# Editing a nanobody against a DUF6593 domain-containing protein

The target is a DUF6593 domain-containing protein from Dichomitus squalens.

Target sequence: MSQQPRATLVLSPDDPSNTTIYDAADGTAVYTVSTQRRWNGTTTYIVNVHGAVVAALQERYLVSDRLILGRDPPMPLHEWLRINIANISVNMNASFKDESGRKYKWKGNVVGHRGALELFTKDDEYTEPIARLDRSHPQGVSGAQSGSSTEHQHRPRPATLSLTLRALEIRDSVVTSLLVLEKQRRKDRQALQASPENPTEVYRWGS

Starting nanobody, numbered sequentially along the chain: DVQLVESGGGLVQPGGSLRLSCAASESQKSSSRGAWYRQGPGEQRELVAVITDYDRGHYADSVKGRFTISRDNAKNMVYLLMSNLRPEDTAVYYCNRLDEGPWGQGTQVTVSS

The two are predicted to dock like this:
């Protein structure tokens, strides 16, 4: 990421349906994410520190998903976030607009495997990322920790979201679009019986 | 709807200080964030500072270490304290509370010897 990050958020646990999002600098919560079961689906809520619902995602078995942004009326999810289907070996694109109509695009930037997700804006023709998700690493990633002095380096690395100043301007939309995108990516990988390179996706836990 | 009014601009010499204020016309406490922008002559509006929850300030590289964003929720005010001002800081400064309406008229800051 060529611009300097201004903040780093930590997603713990690594579950886009039920997690708390913390500021890495001091561990304070900045969003709470929870999912409630409904008779024909679920609703996932993203709530800020003041108790306000930033977004709600309604996932239904028999009808299209709907998204509620702030206090706006529900809308079809695809009218806000257009998601290209991604799998473990291809680039992923998802796009949205902010309230001012400015355009953004998430890109997965990998060669044959999944890399980090990066957020771009139309402002510079999608050239420089304004945010970056680094996904969690399972404990015991072997190559890095075979050294002799590894007291505090055995911990699994949680998923982190690095934000530039530009991403902080629209932080609610960054977090909302990311959580929706990650939920969809995990569903797609699970349906394809995901590759052995990422064993946590085989069991739908620890993701 | 909430109206945002910028004030505190003026003419100042290099090295000087100013404090800009952003006042909401009505109390609306649901927003936890604010931002300051500036636009110099013939330039595009640029984001200068963002304040987030827990009163954390974040800054553009060009102003980091010299500017401080803050707020007083009891008074519905967001501030930008500008120190060690330089001629390149000359601009019209605008505030926005990130989820609030159209831009105000701004406040002119002129830094010249």
């Amino acid at each position: 990421m060529s611009q300097q990050p201004r903040a780093t958020l930590v997603l713990s646990p690594d579950d886009p349906s039920n997690t708390t999002i913390y500021d890495a600098a001091d561990g304070t919560a900045v969003y709470t994410v929870s999912t409630q079961r409904r008779w024909n689906g679920t609703t996932t809520y993203i709530v800020n520190v003041h108790g306000a619902v930033v977004a709600a995602l309604q996932e239904r078995y028999l009808v299209s998903d709907r998204l509620i942004l702030g206090r706006d009326p529900p809308m079809p999810l695809h009218e806000w976030l257009r998601i290209n289907i991604a799998n473990i070996s291809v680039n992923m694109n998802a796009s949205f607009k902010d309230e001012s109509g400015r355009k953004y695009k998430w890109k997965g930037n990998v060669v044959g495997h999944r890399g980090a997700l990066e957020l771009f804006t139309k402002d510079d023709e999608y050239t420089e990322p304004i945010a970056r998700l680094d996904r969690s690493h399972p404990q015991g990633v072997s190559g890095a920790q075979s050294g002799s002095s590894t007291e505090h380096q055995h911990r699994p690395r949680p998923a982190t979201l690095s934000l530039t100043l530009r991403a902080l301007e629209i932080r609610d939309s960054v977090v909302t679009s990311l959580l929706v995108l990650e939920k969809q990516r995990r569903k797609d990988r699970q349906a394809l019986q995901a590759s052995p390179e990422n064993p946590t996706e085989v069991y739908r836990w620890g993701s | 709807d909430v109206q945002l009014v910028e004030s505190g601009g003026g003419l100042v010499q290099p090295g000087g200080s100013l404090r800009l204020s952003c006042a909401a016309s009505e109390s609306q406490k649901s927003s936890s964030r604010g931002a300051w922008y500036r636009q110099g002559p013939g330039e595009q509006r640029e984001l200068v500072a963002v304040i987030t929850d827990y009163d954390r300030g974040h800054y553009a590289d060009s102003v980091k270490g010299r500017f401080t964003i803050s707020r007083d929720n009891a008074k519905n005010m967001v501030y930008l304290l500008m120190s060690n001002l330089r001629p390149e800081d000359t601009a019209v400064y605008y505030c926005n509370r990130l989820d609030e309406g159209p831009w105000g008229q701004g406040t002119q800051v002129t830094v010249s010897s």

All structures and binding outcomes here are computed, and none has been measured.

## Asp53Ile

The binder's Asp53, in CDR2, forms a salt bridge with the target's Arg171 and rests against its Val30 and Val49. What would you expect Asp53Ile to do to binding?

It is predicted to weaken it greatly. The mutant has no reliable bound structure. Isoleucine might suit the valines, but it cannot pair with arginine, and that probably matters more.

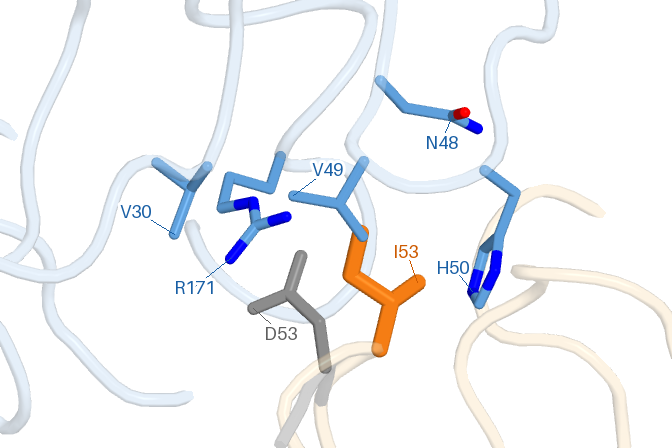
Asp53Ile overlaid on the parent's pose near target Val49 and Arg171, with the old side chain gray, the new one orange and target residues blue. Only one of the repeated predictions is pictured each time, with dashes for its possible hydrogen bonds; a bond that most other predictions lack is treated as absent in the text.

## His58Tyr

Further along CDR2, His58 lies against the target's helical Leu168. Does His58Tyr weaken binding?

No, it is predicted to strengthen it, and the mutant becomes the parent sequence. Tyr58 keeps Leu168, reaches the target's strand residues Arg6 and Ala7, and hydrogen-bonds to its Asp23. The larger ring seems to span the space between helix and strands.

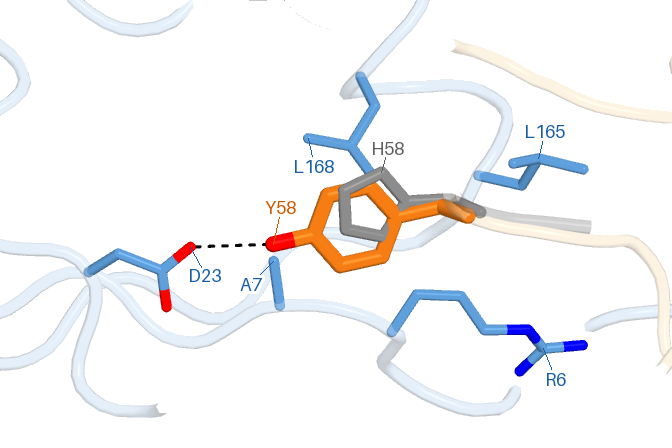
His58Tyr with target Arg6, Ala7, Asp23 and Leu168.

## Ser30Phe, Arg33Ala and Asp53Phe

In CDR1, Ser30 grazes the target's His50, while Arg33 hydrogen-bonds to the backbone of target Leu168 and Glu169. Asp53 pairs with target Arg171. Do Ser30Phe, Arg33Ala and Asp53Phe together loosen or tighten the binder's grip?

They loosen the predicted grip severely, leaving no dependable pose. Losing the Asp53 salt bridge is a plausible cause, but the three edits cannot be separated.

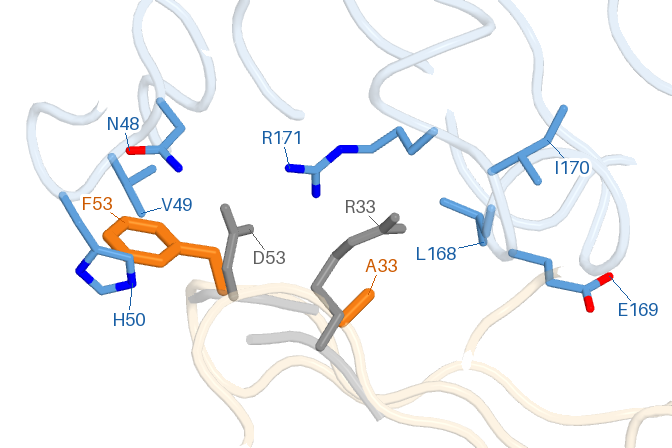
Asp53Phe and Arg33Ala overlaid on the parent's pose, with target His50, Leu168, Glu169 and Arg171.

## Asp53Ile alongside Tyr58

In the current parent sequence, Asp53 contacts target Val49 and Arg171, and its backbone hydrogen-bonds to target His50. How would you characterise the impact of Asp53Ile on this bound state?

The modelled bound state is strongly destabilised, again without a trustworthy structure. Tyr58 apparently cannot make up for removing the acid opposite Arg171.

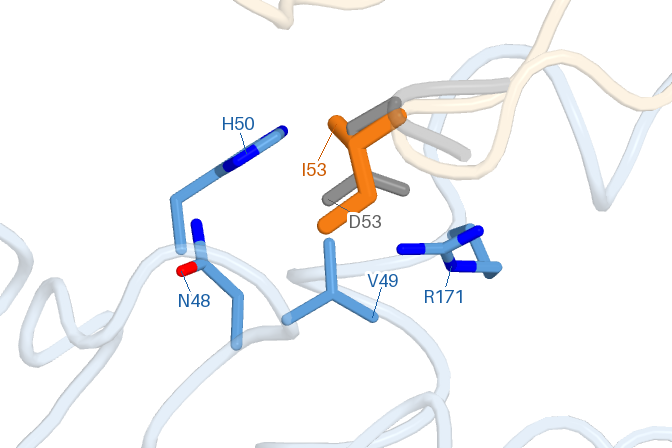
Asp53Ile overlaid on the Tyr58 parent's pose, with target Val49, His50 and Arg171.

## Arg33Thr

The binder's Arg33 hydrogen-bonds to the target backbone at Leu168 and Glu169, with its positive charge close to the target's Arg171. Would Arg33Thr be a gain or a loss for binding?

A predicted gain, and it is carried forward. Thr33 only brushes Leu168 and Glu169, while the binder's Val50 now meets target Leu168 and its Leu98 meets target Ile170. Relief of repulsion between the arginines probably outweighs the lost hydrogen bonds.

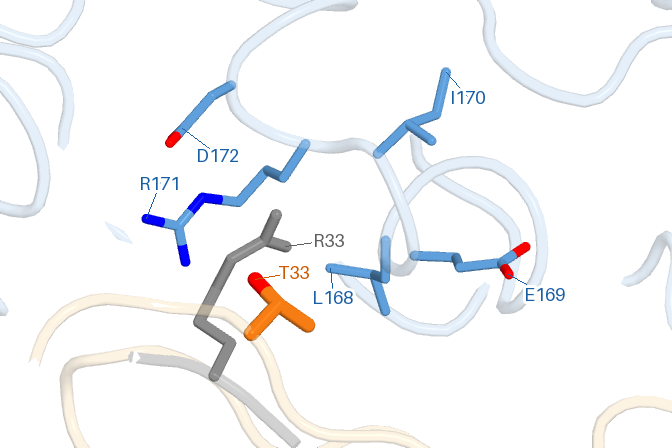
Arg33Thr with target Leu168, Glu169 and Arg171.

## Ser31Ile, Tyr58Lys and Leu98Pro

Ser31 in CDR1 has no lasting target contact. Tyr58 touches target Arg6, Ala7, Asp23 and Leu168, and Leu98 in CDR3 leans on target Glu169 and Ile170. If you tried Ser31Ile, Tyr58Lys and Leu98Pro together, what would you anticipate?

The prediction is a steep decline in binding. Neither Ile31 nor Pro98 holds a steady contact. Lys58 still touches Arg6 and Leu168 and hydrogen-bonds to the Arg6 backbone, but loses Ala7 and Asp23. Poorer packing at either 58 or 98 could be responsible.

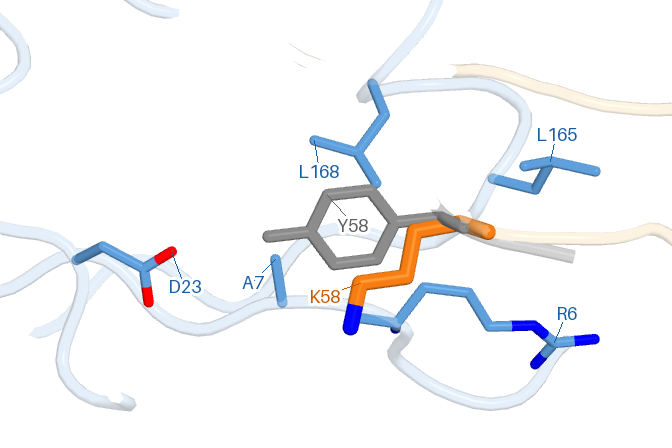
Tyr58Lys with target Arg6, Ala7, Asp23 and Leu168.

## Asp53Asn

Asp53 sits against target Val49 and His50 and pairs with target Arg171. What do you expect from Asp53Asn, which keeps the shape and removes the charge?

Predicted binding weakens, though less than with isoleucine. Asn53 keeps the backbone hydrogen bond to His50, but its link to Arg171 becomes an ordinary hydrogen bond. Other contacts rearrange, and the binder's Tyr58 releases target Asp23. The series suggests that polarity recovers part of what the negative charge provides.

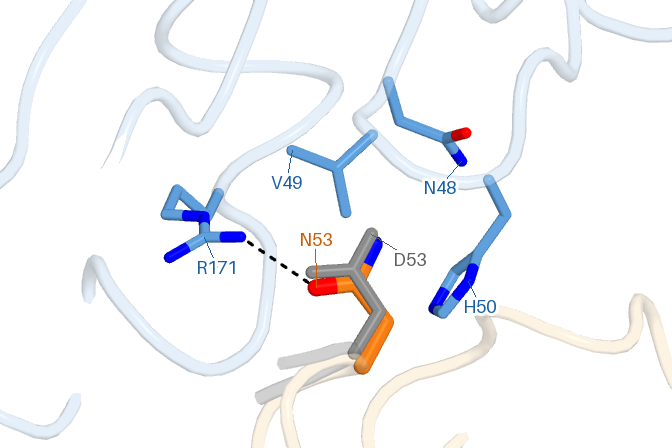
Asp53Asn with target Val49, His50 and Arg171.

## Arg56Phe

Arg56 in CDR2 makes a salt bridge with Asp26 in a target loop. Does Arg56Phe weaken binding?

Yes, drastically in the prediction, and no credible pose emerges. With the target's Asp23 also nearby, this patch is acidic and probably needs a positive partner, which phenylalanine cannot supply.

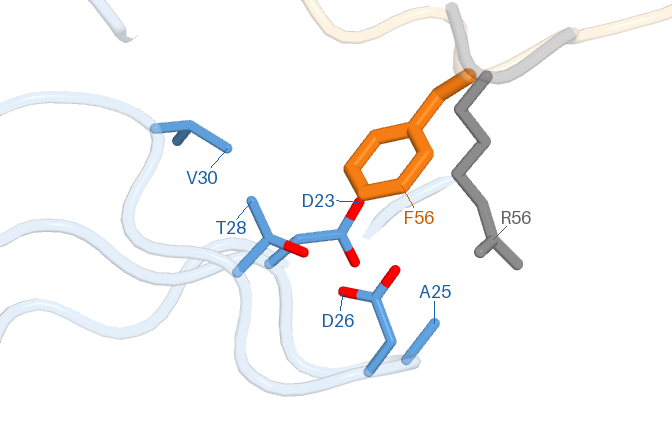
Arg56Phe overlaid on the parent's pose, with target Asp23, Asp26 and Thr28.

## Leu98Val

The binder's Leu98 rests on target Glu169 and Ile170. Does Leu98Val weaken or strengthen the grip?

Neither: the predicted grip is essentially unchanged, and the parent sequence keeps leucine. Val98 retains Glu169 and gives up Ile170, so that contact appears to contribute little.

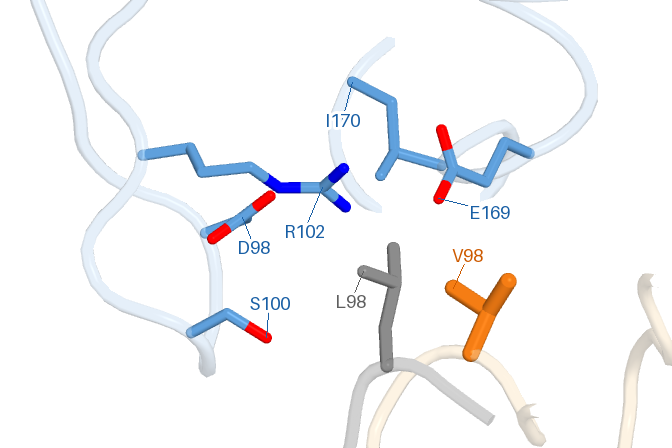
Leu98Val with target Glu169 and Ile170.

## Tyr58Glu

Tyr58 lies across target Arg6, Ala7 and Leu168 and hydrogen-bonds to target Asp23. How does Tyr58Glu affect the bound state?

The computed bound state is badly destabilised, and the binder cannot be placed with confidence. Glutamate could in principle pair with Arg6, but it removes the ring and brings a negative charge near Asp23. Both may hurt.

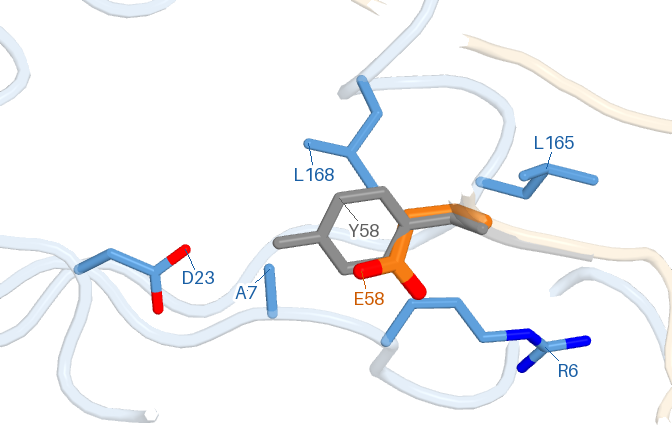
Tyr58Glu overlaid on the parent's pose, with target Arg6, Asp23 and Leu168.

## Tyr58Asn

Tyr58 offers its ring to target Arg6, Ala7 and Leu168, and its hydroxyl to target Asp23. Is the smaller, neutral substitution Tyr58Asn a gain or a loss?

A large predicted loss. Asn58 touches Arg6 and Leu168 but misses Ala7 and Asp23. Since it carries no charge, the likely shortcoming is too little reach and surface.

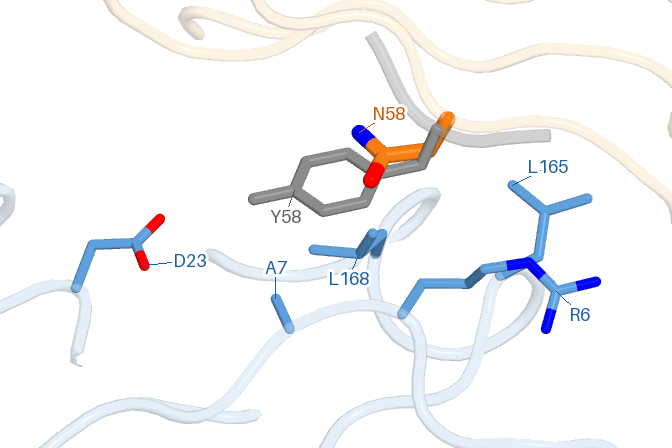
Tyr58Asn with target Arg6, Ala7, Asp23 and Leu168.

## Asp99Thr

The binder's Asp99, in CDR3, just skims the target's Glu99. If you tried Asp99Thr, what would you anticipate?

Predicted binding improves, and threonine joins the parent sequence. Thr99 only lightly touches target Glu99 and Ser100, so the contacts do not explain the gain. Removing an acid from beside another acid may ease repulsion.

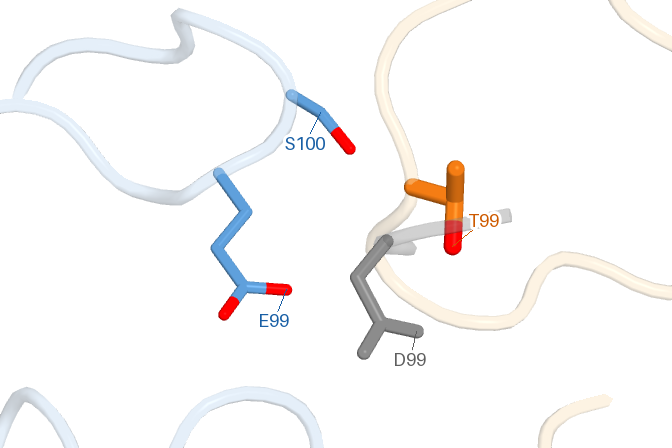
Binder edit Asp99Thr with target Glu99 and Ser100.

## Tyr58Val

Tyr58 connects the target's Leu168 with its Arg6, Ala7 and Asp23. What should the compact, hydrophobic side chain of Tyr58Val do to binding?

It is predicted to weaken it sharply. Val58 contacts target Arg6, Leu165 and Leu168, but the pose shifts. The binder's Arg56 now meets target Arg6 and Ala7, and its Val50 leaves target Leu168 and Glu169. Hydrophobicity alone seems insufficient: histidine, asparagine, glutamate and valine all fall short of tyrosine, which points to a large aromatic ring.

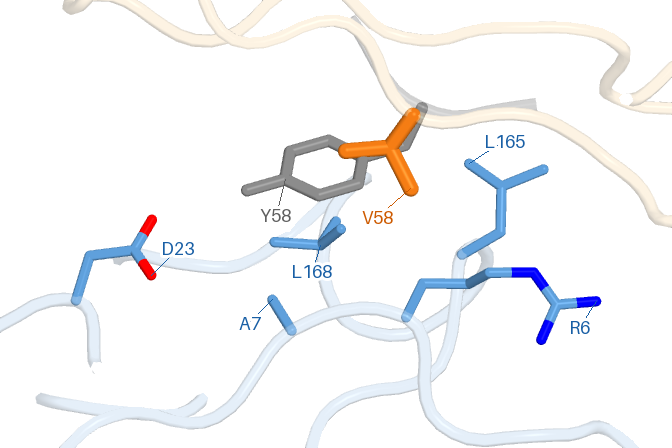
Tyr58Val with target Arg6, Ala7, Leu165 and Leu168.

## Ser31Gln, Tyr54Leu and Arg56Lys

Ser31 has no persistent partner on the target. In CDR2, Tyr54 lies against target Asp23 and Val30 and hydrogen-bonds to Asp23, with which Arg56 here forms a salt bridge. Do Ser31Gln, Tyr54Leu and Arg56Lys together weaken binding?

No, they strengthen it in the prediction, and all three are kept. Gln31 reaches target Glu99, Leu54 settles against target Val49, and Lys56 pairs with both target Asp23 and Asp26. Each contact is chemically reasonable, but no edit can be credited alone. Unlike phenylalanine, lysine preserves the positive charge at 56.

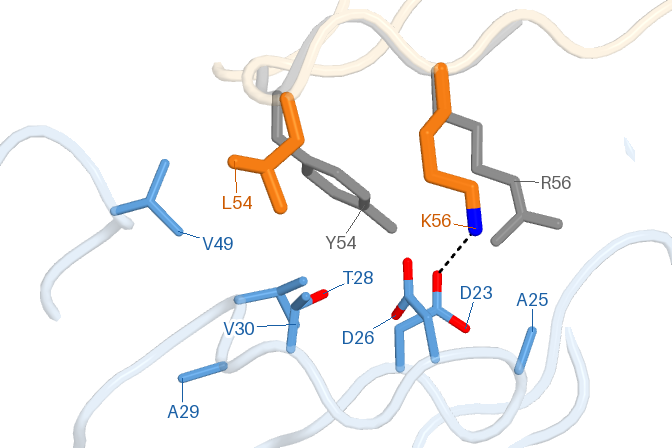
Tyr54Leu and Arg56Lys with target Asp23, Asp26, Val30 and Val49.

## Tyr59Trp

Tyr59 in CDR2 hydrogen-bonds to target Arg6 through its own backbone. Does Tyr59Trp loosen or tighten the grip?

It loosens the modelled grip, so tyrosine stays. Trp59 keeps that bond and adds no contact. In CDR1, Thr33 gains packing on target Glu169, but Gln31 leaves target Glu99, and Ser32 loses hydrogen bonds to target Asn48 and Asp172. The bulkier ring may nudge the whole binder, though its own contacts do not show how.

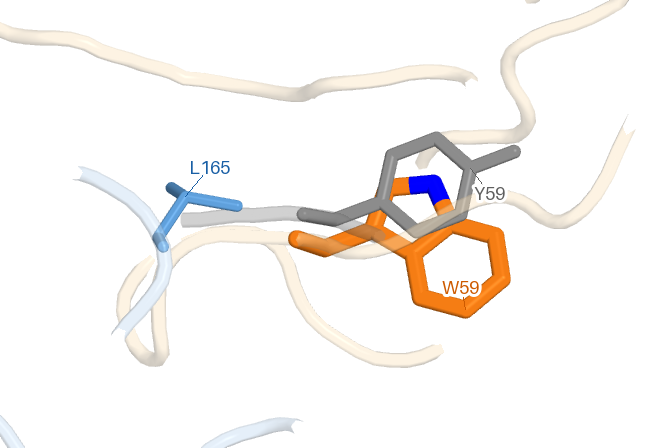
Tyr59Trp with target Leu165.

## What this target wants from a binder

The best design carries Ser31Gln, Arg33Thr, Tyr54Leu, Arg56Lys, His58Tyr and Asp99Thr. It has a confidently modelled interface and is predicted to bind far better than the starting nanobody.

Its sequence: DVQLVESGGGLVQPGGSLRLSCAASESQKSQSTGAWYRQGPGEQRELVAVITDLDKGYYADSVKGRFTISRDNAKNMVYLLMSNLRPEDTAVYYCNRLTEGPWGQGTQVTVSS

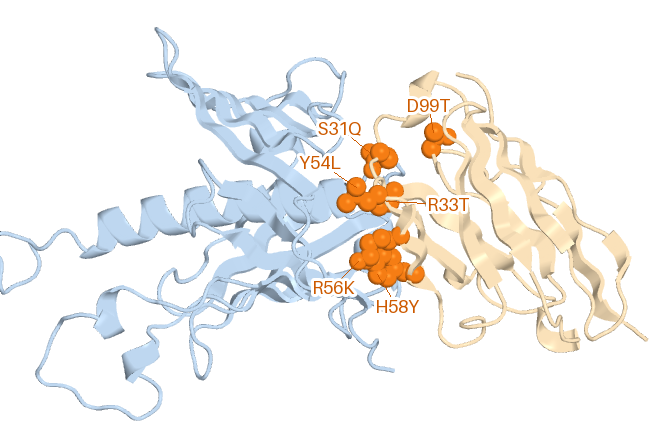
The whole final complex, with the target pale blue, the binder pale orange and side chains that differ from the start as orange spheres.

The predictions favor three anchors in the binder's CDR2: aspartate at 53 facing target Arg171, a positive side chain at 56 facing target Asp23 and Asp26, and tyrosine at 58 across target Arg6, Ala7 and Leu168. That tyrosine's hydrogen bond to Asp23 is absent from the final model, suggesting that its packing is the more durable contribution.

Around them, the binder's Tyr37, Leu47 and Val50 cover the target's helical surface from Leu165 to Glu169, Ser32 hydrogen-bonds to target Asn48 and Asp172, and Asp61 pairs with target Arg6. These positions were never edited, so their preferences are untested.

The predictions also favor small, neutral threonine at binder positions 33 and 99, where the original side chains sat near like charges on the target. Position 98 accepts leucine or valine, while Gln31 and Leu54 are supported only in combination with Lys56. They argue against removing the charge at 53, putting phenylalanine at 56, giving up the ring at 58, or enlarging Tyr59 to tryptophan.